A nanobody against a bacterial branched-chain-amino-acid aminotransferase

The target is this bacterial aminotransferase chain: MHVMVAAWEWGAYLGDDGINKGIRIRVSSFTRHHVNATMCRAKANGNYMNSMMALQEALHDGYDEALLLDANGFVMEGSGENIFIVRDGVLHTPDLTSALDGITRKTVIELAGEIGVPVVERRITRDEIYIADEAFFTGTAAEVTPIREVDNRQIGSGSRGPITERLQKMYFDQVHGRRETRPEWLAYV

The binder starts as this nanobody: QVQLVETGGGLVQPGGSLRLSCAASGFTLRIEFIGWARQVPGKGLEWVSYIQRDGTINYQDSVKGRFTISRDNAKSTVYLQMNSLKPEDTAVYYCATLSIDDETGRPTLSWGQGTQVTVSS

Predicted complex (target, then binder):
Amino acid sequence: MHVMVAAWEWGAYLGDDGINKGIRIRVSSFTRHHVNATMCRAKANGNYMNSMMALQEALHDGYDEALLLDANGFVMEGSGENIFIVRDGVLHTPDLTSALDGITRKTVIELAGEIGVPVVERRITRDEIYIADEAFFTGTAAEVTPIREVDNRQIGSGSRGPITERLQKMYFDQVHGRRETRPEWLAYV
Amino acid sequence: QVQLVETGGGLVQPGGSLRLSCAASGFTLRIEFIGWARQVPGKGLEWVSYIQRDGTINYQDSVKGRFTISRDNAKSTVYLQMNSLKPEDTAVYYCATLSIDDETGRPTLSWGQGTQVTVSS
Repeated sequence: MHVMVAAWEWGAYLGDDGINKGIRIRVSSFTRHHVNATMCRAKANGNYMNSMMALQEALHDGYDEALLLDANGFVMEGSGENIFIVRDGVLHTPDLTSALDGITRKTVIELAGEIGVPVVERRITRDEIYIADEAFFTGTAAEVTPIREVDNRQIGSGSRGPITERLQKMYFDQVHGRRETRPEWLAYV
Repeated sequence: QVQLVETGGGLVQPGGSLRLSCAASGFTLRIEFIGWARQVPGKGLEWVSYIQRDGTINYQDSVKGRFTISRDNAKSTVYLQMNSLKPEDTAVYYCATLSIDDETGRPTLSWGQGTQVTVSS
């Protein structure tokens, strides 16, 4: 089953319930520093160390992943993932000031456009996370992973929301070549 | 404050056409997108089509090829041309826009009052 294959790398880390129901995350005491907007130079700077420390902090406290803020308190990303929130049917994600421009992030933005879900790239405050209707991470390993709880506060219904579920399925189907709604894409081989 | 006024709804037979208009005024903030959402009976609100700040146009899959969104900047009006209408398109259609306060980054989603579209034989 392709669900088992897609969950293999992330499921071994989080379990299948984390991918389907969502994961618990905490906002880290470690921050991301501003870097060149065109490229994050994670190899040569402390952002790798802060990401590693943030993840270990979250795991030690019984969470599945960390969420990092910048020095001014704006939401940036997980330790290796980009974050999205849904509010009133609109998808919001931090702009690319210091976050990696992940391939999965780009794909999810394109998929949202295909189904008519507006996407806004902007600065997001920590408080906006707590009141979101849905939240999820994107990443090469994470694919689309719902977030059910942040800092012991339930997000939305406390499980994967409808926009997250639809994007997760679309992403999975596109990665595995099963999208019948994009004939022009299939013709590019 | 942004004000949005929709017109052009009504009763139409399957296969017919309607053109919705949204007159927009009061823009004092950066507009990220403007477009149309609909409330289908017995279902939630869903986005139909919108124009982003950079001019990009998006359609939900169920209306792609049948609906066309456009704007007339001189009239501050956004249109939704709806062709090949189906009973499933029956809904209250709302014009909507999202603006962002440049100083605070705070988003505000603004809605019109809605206009009824009924597709029935």

The site centers on the target's strand residues Val90, His92, Val119, Val120 and Arg122, together with a loop from Gly116 to Pro118 and the helix end at Gly113. The nanobody covers it with all three complementarity-determining regions (CDRs) and with framework residue Trp47. Numbering runs sequentially along each chain and follows no antibody scheme.

All the structures are models, and every effect on binding is a computed estimate that has not been tested in the laboratory. We compare each mutant with the incumbent, the best design up to that point.

1. We begin with L109I in CDR3, which comes out behind in the prediction. The binder's Leu109 only grazes target Asp88 and Val90, yet with isoleucine the model cannot place the nanobody reliably. So slight a contact hardly explains this. Perhaps branching next to the backbone disturbs the shape of the loop. We keep leucine.

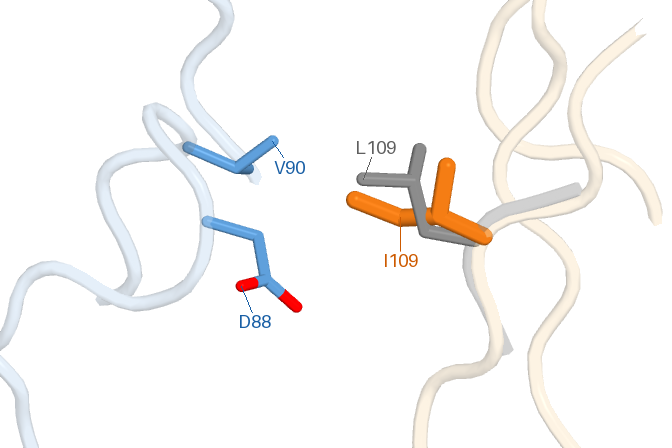
L109I near target Asp88 and Val90, with the old side chain in gray, the new one in orange and target residues in blue. The close-ups each come from a single predicted structure, whose polar contacts are dashed; only those that persist from model to model count as bonds in the text.

2. Q52K in CDR2 and G105S in CDR3 are together predicted to be advantageous. The binder's Lys52 just brushes target Val119, as the glutamine did. The visible change is at 105, where glycine scarcely reached target Arg122 and Arg123. Serine makes a backbone hydrogen bond to Arg122, and both hydrogen-bonds to and packs against Arg123. That is a plausible source of the gain, though neither substitution is tested alone. Both enter the incumbent.

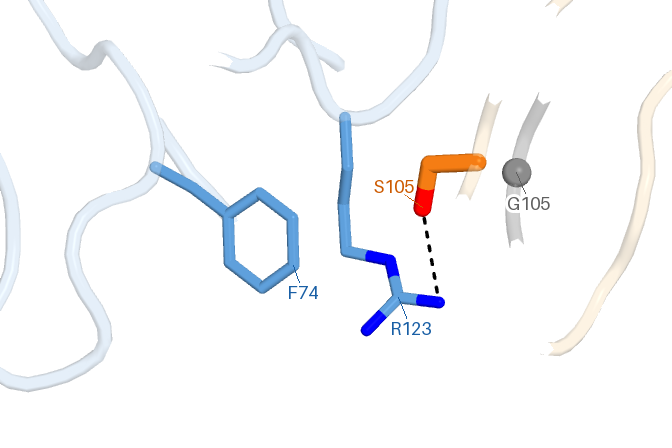
G105S beside target Phe74 and Arg123.

3. Combining E32A in CDR1 with Y50K in CDR2 is predicted to be severely damaging. In the incumbent, Glu32 rests on target Val120, while Tyr50 lies across target Gly116, Val117 and Pro118 and hydrogen-bonds to the Val117 backbone. The mutant has no dependable binding pose. A flexible, charged lysine seems a poor substitute for a ring on this nonpolar stretch, but the shortening at 32 may also contribute.

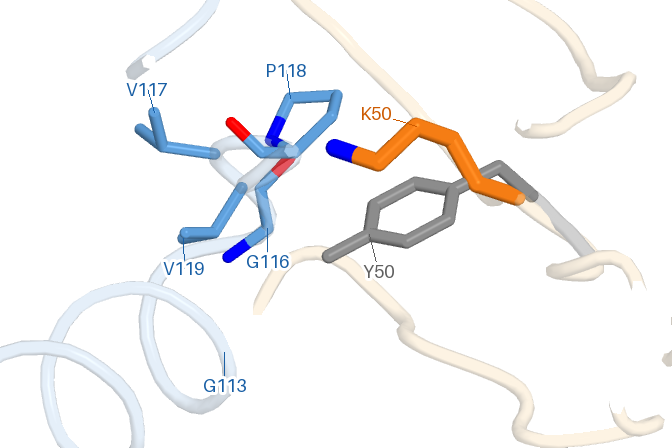
Y50K laid onto the earlier design's pose, with target Gly113 and Gly116 through Val119.

4. With E32D and S105E, the mutant comes out ahead in the prediction. The binder's Asp32 still packs against target Val120. Its Glu105 keeps the backbone hydrogen bond to target Arg122 and the packing on Arg123, although serine's hydrogen bond to Arg123 is gone. A negative charge beside these arginines could be helpful, but we cannot divide the credit between the substitutions. We carry both forward.

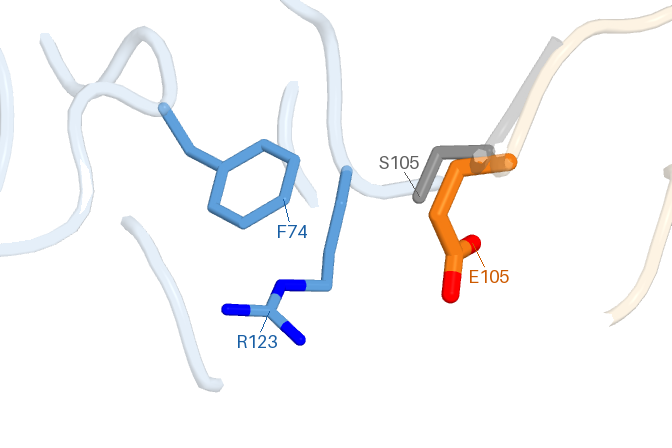
S105E next to target Phe74 and Arg123.

5. The CDR3 substitution L98S falls far behind in the prediction. The binder's Leu98 sits against target Val90 and Val120, and with serine no convincing complex forms in the model. Since this is the only change, we can reasonably infer that the valines need a nonpolar partner with enough reach, which a small hydroxyl side chain cannot supply.

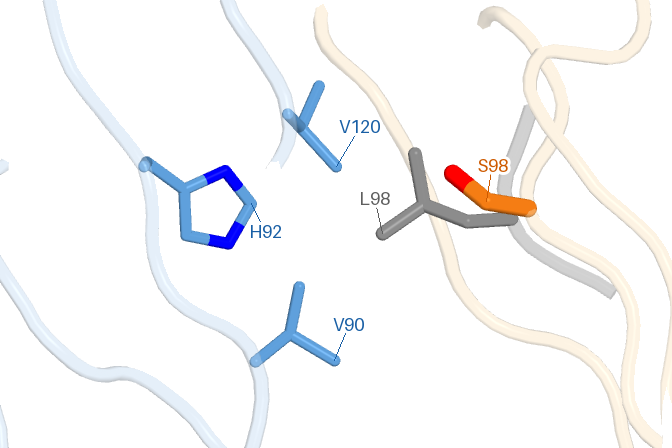
L98S superimposed on the earlier design's pose, with target Val90, His92 and Val120.

6. Now we pair D32E with F33Y in CDR1, and the predicted damage is large. The incumbent's Asp32 touches target Val120, and its Phe33 nestles among target Val90, Pro118 and Val120. The mutant's placement becomes uncertain. Earlier designs docked with glutamate at 32, so suspicion falls on tyrosine's hydroxyl, which may be awkward to bury here. The pair does not prove it.

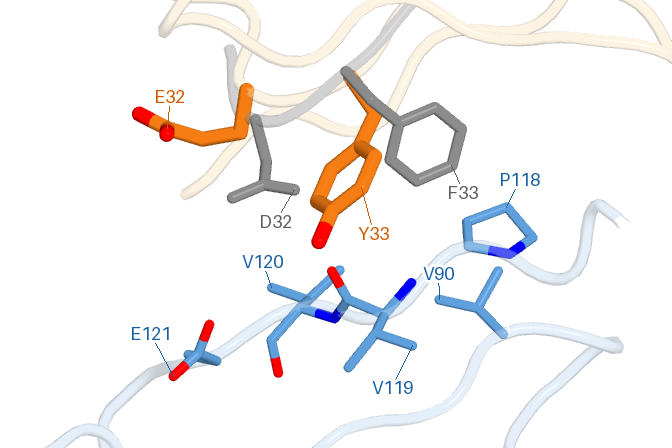
F33Y and D32E laid onto the earlier design's pose, with target Val90 and Pro118 through Glu121.

7. N58S, in CDR2, is predicted to be damaging. The binder's Asn58 packs against target Gly113 in the incumbent. Serine preserves that packing and adds a hydrogen bond to the Gly113 backbone, so the contacts do not explain the setback. An extra hydrogen bond in a model is no guarantee of a better design, and asparagine stays.

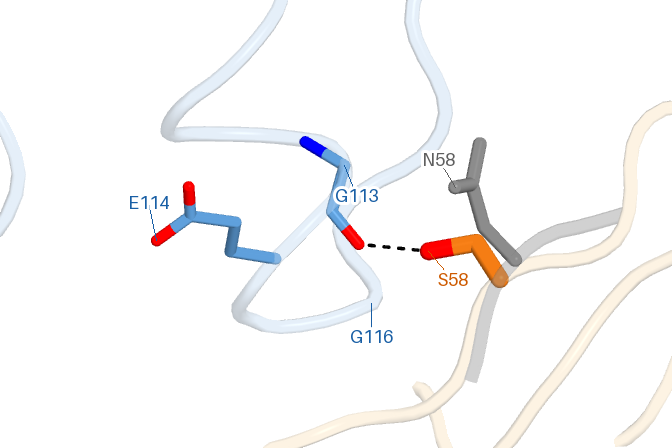
N58S with target Gly113, Glu114 and Gly116.

8. A mutant carrying N58Y and the CDR3 substitution I100V comes out far behind in the prediction. Before the change, the binder's Asn58 meets target Gly113 and its Ile100 leans on target Arg122. Afterward, the model finds no trustworthy pose. Tyrosine may crowd the helix end, or valine may be too short to cover the arginine, and we cannot separate these possibilities.

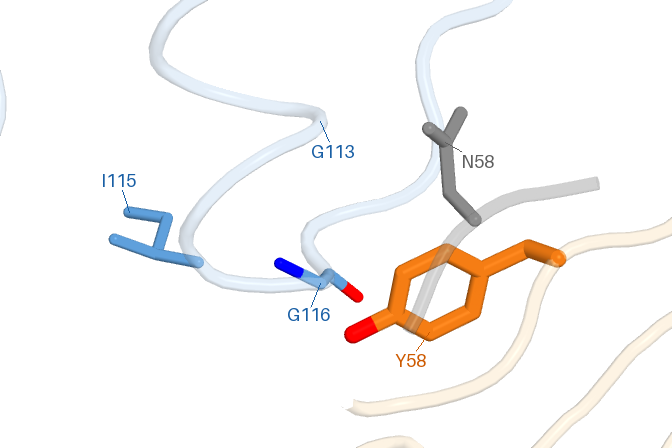
N58Y near target Gly113, Ile115 and Gly116.

9. E105R reverses a charge in CDR3 and is predicted to be strongly damaging. The binder's Glu105 has its backbone bonded to target Arg122 and packs against Arg123. With arginine in its place, the docking is no longer well defined. The likely reason is repulsion from the target's arginines, perhaps compounded by the longer side chain.

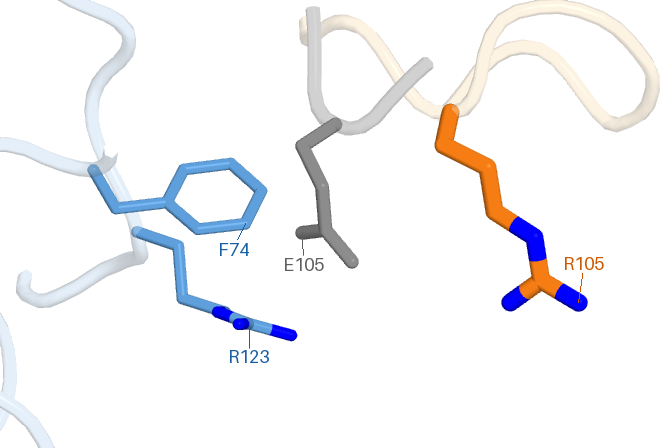
E105R placed on the earlier design's pose, beside target Phe74 and Arg123.

10. Y50V puts the mutant far behind in the prediction. The substitution removes the binder ring that covers target Gly116 through Pro118, along with its hydrogen bond to the Val117 backbone, and no reliable pose remains. Valine is nonpolar, so that property alone is evidently insufficient. The loop probably needs the reach and broad face of tyrosine.

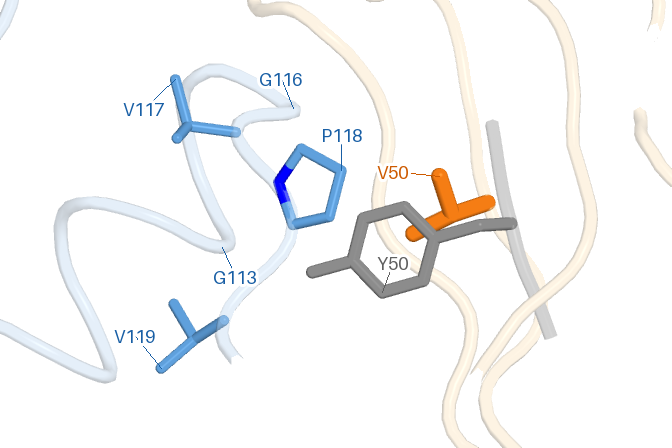
Y50V with target Gly113 and Gly116 through Val119.

11. For D32S with R106N in CDR3, the prediction is again one of heavy damage. The binder's Ser32 still packs on target Val120, but Asn106 makes no consistent contact where arginine formed a salt bridge with target Asp127. Elsewhere, binder Tyr50 loses its packing on target Gly116 and its hydrogen bond to Val117, and binder Asn58 leaves target Gly113. The missing salt bridge is an attractive explanation, although the change at 32 could share the blame.

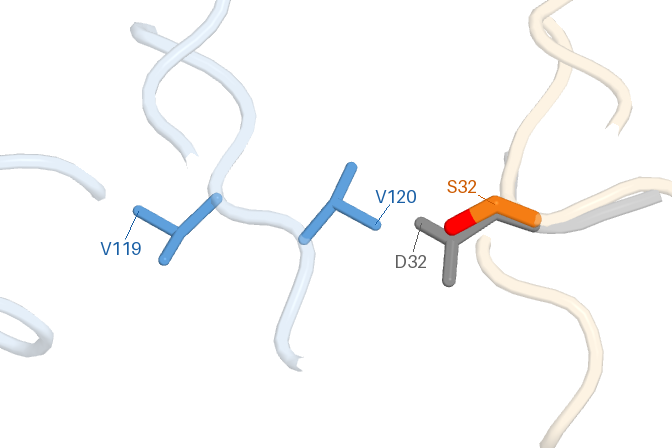
D32S beside target Val119 and Val120.

12. The CDR2 substitution I57P comes out ahead in the prediction. Neither isoleucine nor proline holds a steady contact with the target, but the surrounding interface shifts. Binder Trp47 takes over the packing on target Gly116 and Val117 from Tyr50, which also gives up its hydrogen bond to Val117. Binder Asn58 gains a hydrogen bond to the backbone of target Gly113. Proline restricts the backbone and may hold its neighbors in a more suitable arrangement. This mutant becomes the incumbent.

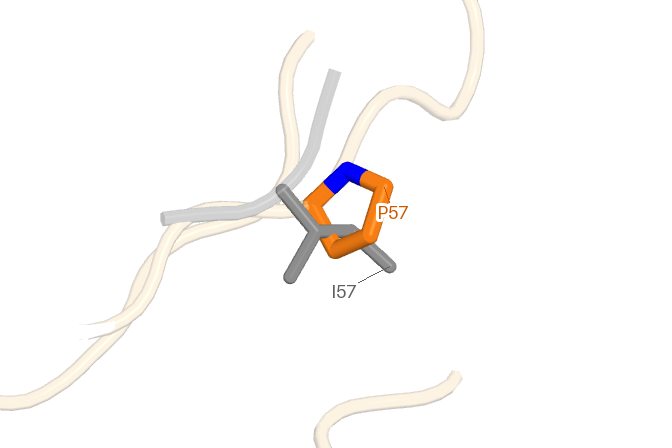
I57P, with no target residue close enough to be drawn.

13. Next door, N58F is predicted to be damaging. Phenylalanine still packs on target Gly113 but cannot make asparagine's hydrogen bond to its backbone. Binder Trp47 also loses target Gly116 and Val117, and binder Gln60 loses target Ile115. The ring may push this edge of the interface apart. Since serine also falls behind, the position seems to favor asparagine's particular size and polarity together.

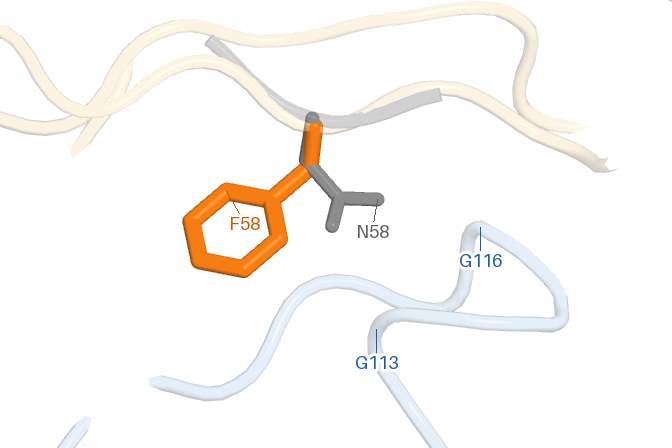
N58F near target Gly113 and Gly116.

14. N58Y together with E105G lands far behind in the prediction. Like phenylalanine, the binder's Tyr58 packs on target Gly113 without the hydrogen bond, and the same Trp47 and Gln60 contacts disappear, while binder Tyr50 regains its earlier hold on the target loop. The incumbent's Glu105 by now forms a salt bridge with target Arg123, besides its packing and its backbone bond to Arg122. Glycine keeps only a glancing touch on Arg122. Both sites lose interactions, so both may contribute.

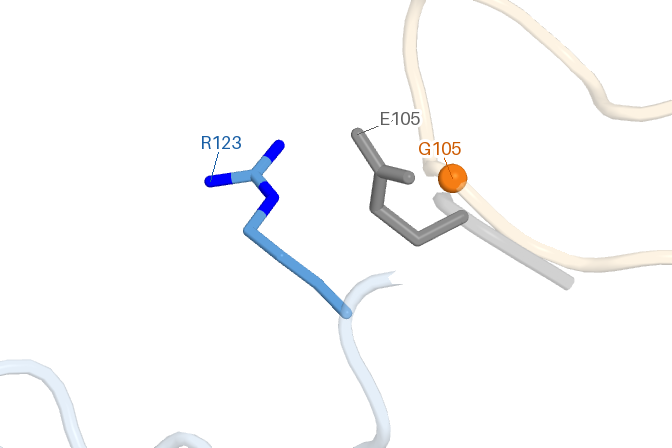
E105G beside target Arg123.

15. Two tryptophans in CDR3, L98W and R106W, are predicted to be highly damaging. They replace the binder leucine that fits against target Val90 and Val120 and the arginine that pairs with target Asp127. The model cannot settle on a complex. Crowding at the valines and loss of the charge pair are both plausible causes.

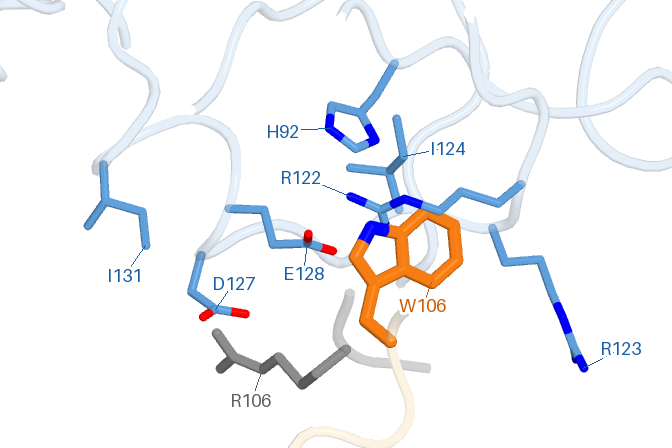
R106W laid onto the earlier design's pose, with target His92, Arg122 through Ile124, Asp127, Glu128 and Ile131.

16. The combination of Y50F and E105Y trails by a wide margin in the prediction. At this stage the binder's Tyr50 packs only on target Pro118, which phenylalanine could in principle do too. Tyrosine at 105, however, cannot reproduce glutamate's salt bridge with target Arg123. The mutant lacks a credible pose, so we cannot see which contacts survive or say whether Y50F alone would be tolerated.

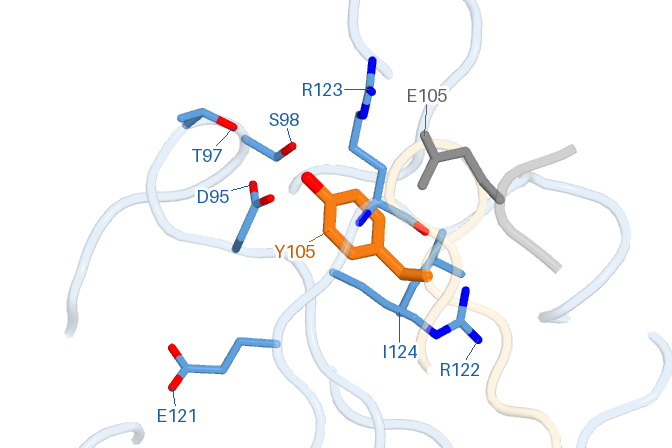
E105Y superimposed on the earlier design's pose, with target Asp95, Thr97, Ser98 and Glu121 through Ile124.

17. Y59T in CDR2 is predicted to be advantageous. The binder's Tyr59 skims target Gly113 and Glu114, and threonine skims only Gly113. Farther away, binder Leu109 stops packing on target Val90. These contacts do not account for the gain, which might arise from how CDR2 sits within the nanobody. Thr59 joins the incumbent.

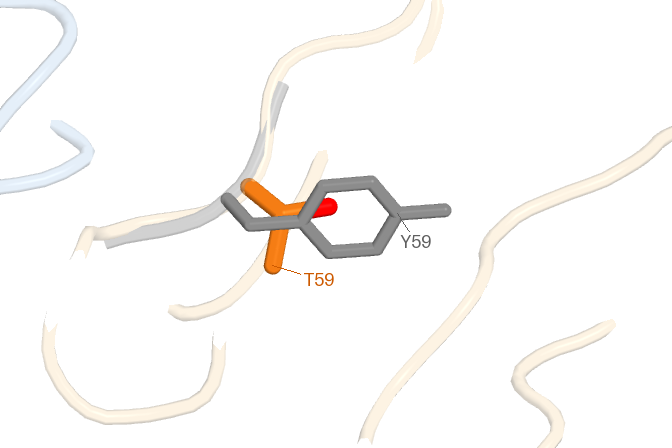
Y59T, with no target residue near enough to appear.

18. R106P with L109V, both in CDR3, comes out far behind in the prediction. Proline removes the binder's salt bridge to target Asp127 and constrains the backbone. Valine replaces a leucine that only lightly meets target Asp88 and Val90, and it branches next to the backbone as isoleucine does in mutant 1. Either change could explain why the model no longer docks the nanobody with confidence.

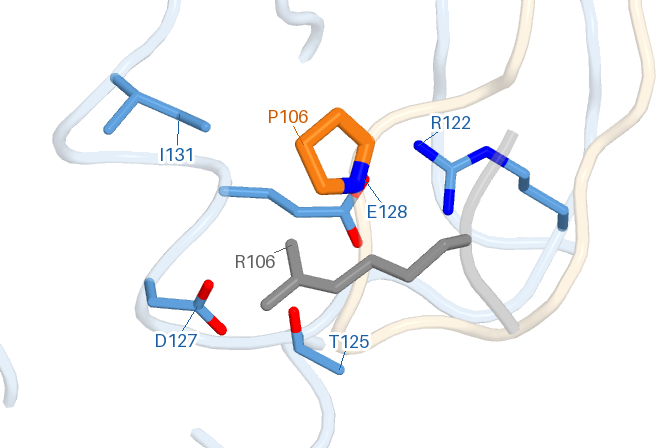
R106P placed on the earlier design's pose, with target Arg122, Thr125, Asp127, Glu128 and Ile131.

The best design overall is mutant 17, which differs from the start by E32D, Q52K, I57P, Y59T and G105E. It comes out far ahead of the starting nanobody in the prediction, with a confidently modeled interface.

Its sequence is: QVQLVETGGGLVQPGGSLRLSCAASGFTLRIDFIGWARQVPGKGLEWVSYIKRDGTPNTQDSVKGRFTISRDNAKSTVYLQMNSLKPEDTAVYYCATLSIDDETERPTLSWGQGTQVTVSS

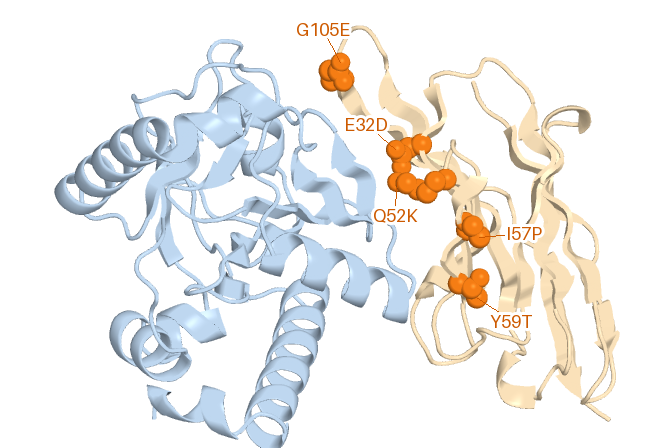
The final complex, with the target in pale blue, the binder in pale orange and the side chains that differ from the start as orange spheres.

So what does this target want? At the center, the predictions favor close nonpolar packing on its Val90, Pro118 and Val120, supplied by the binder's Phe33, Trp47, Tyr50 and Leu98, with Asp32 alongside. Shrinking Leu98 or Tyr50 is strongly disfavored, even though tyrosine's hydrogen bond proves dispensable in the models. Binder Lys52 ends up hydrogen-bonded to the backbone of target Val119.

Around the target's arginines, the predictions favor a glutamate at binder position 105 and reject arginine there. In the final model, Glu105 packs on target Phe74 and Arg123 and keeps its backbone bond to Arg122, though the salt bridge does not persist. Binder Ile100 and Pro107 also cover Arg122, and Arg106 pairs with target Asp127. Keeping that positive charge looks prudent, although it is only ever replaced alongside another substitution.

At target Gly113, the predictions favor asparagine at binder position 58 over serine or an aromatic ring, flanked by Pro57 and Thr59. They also favor leaving Leu109 unchanged. Those last three residues make little or no contact, which suggests that the side chains supporting the binder's loops deserve attention along with those that touch the target.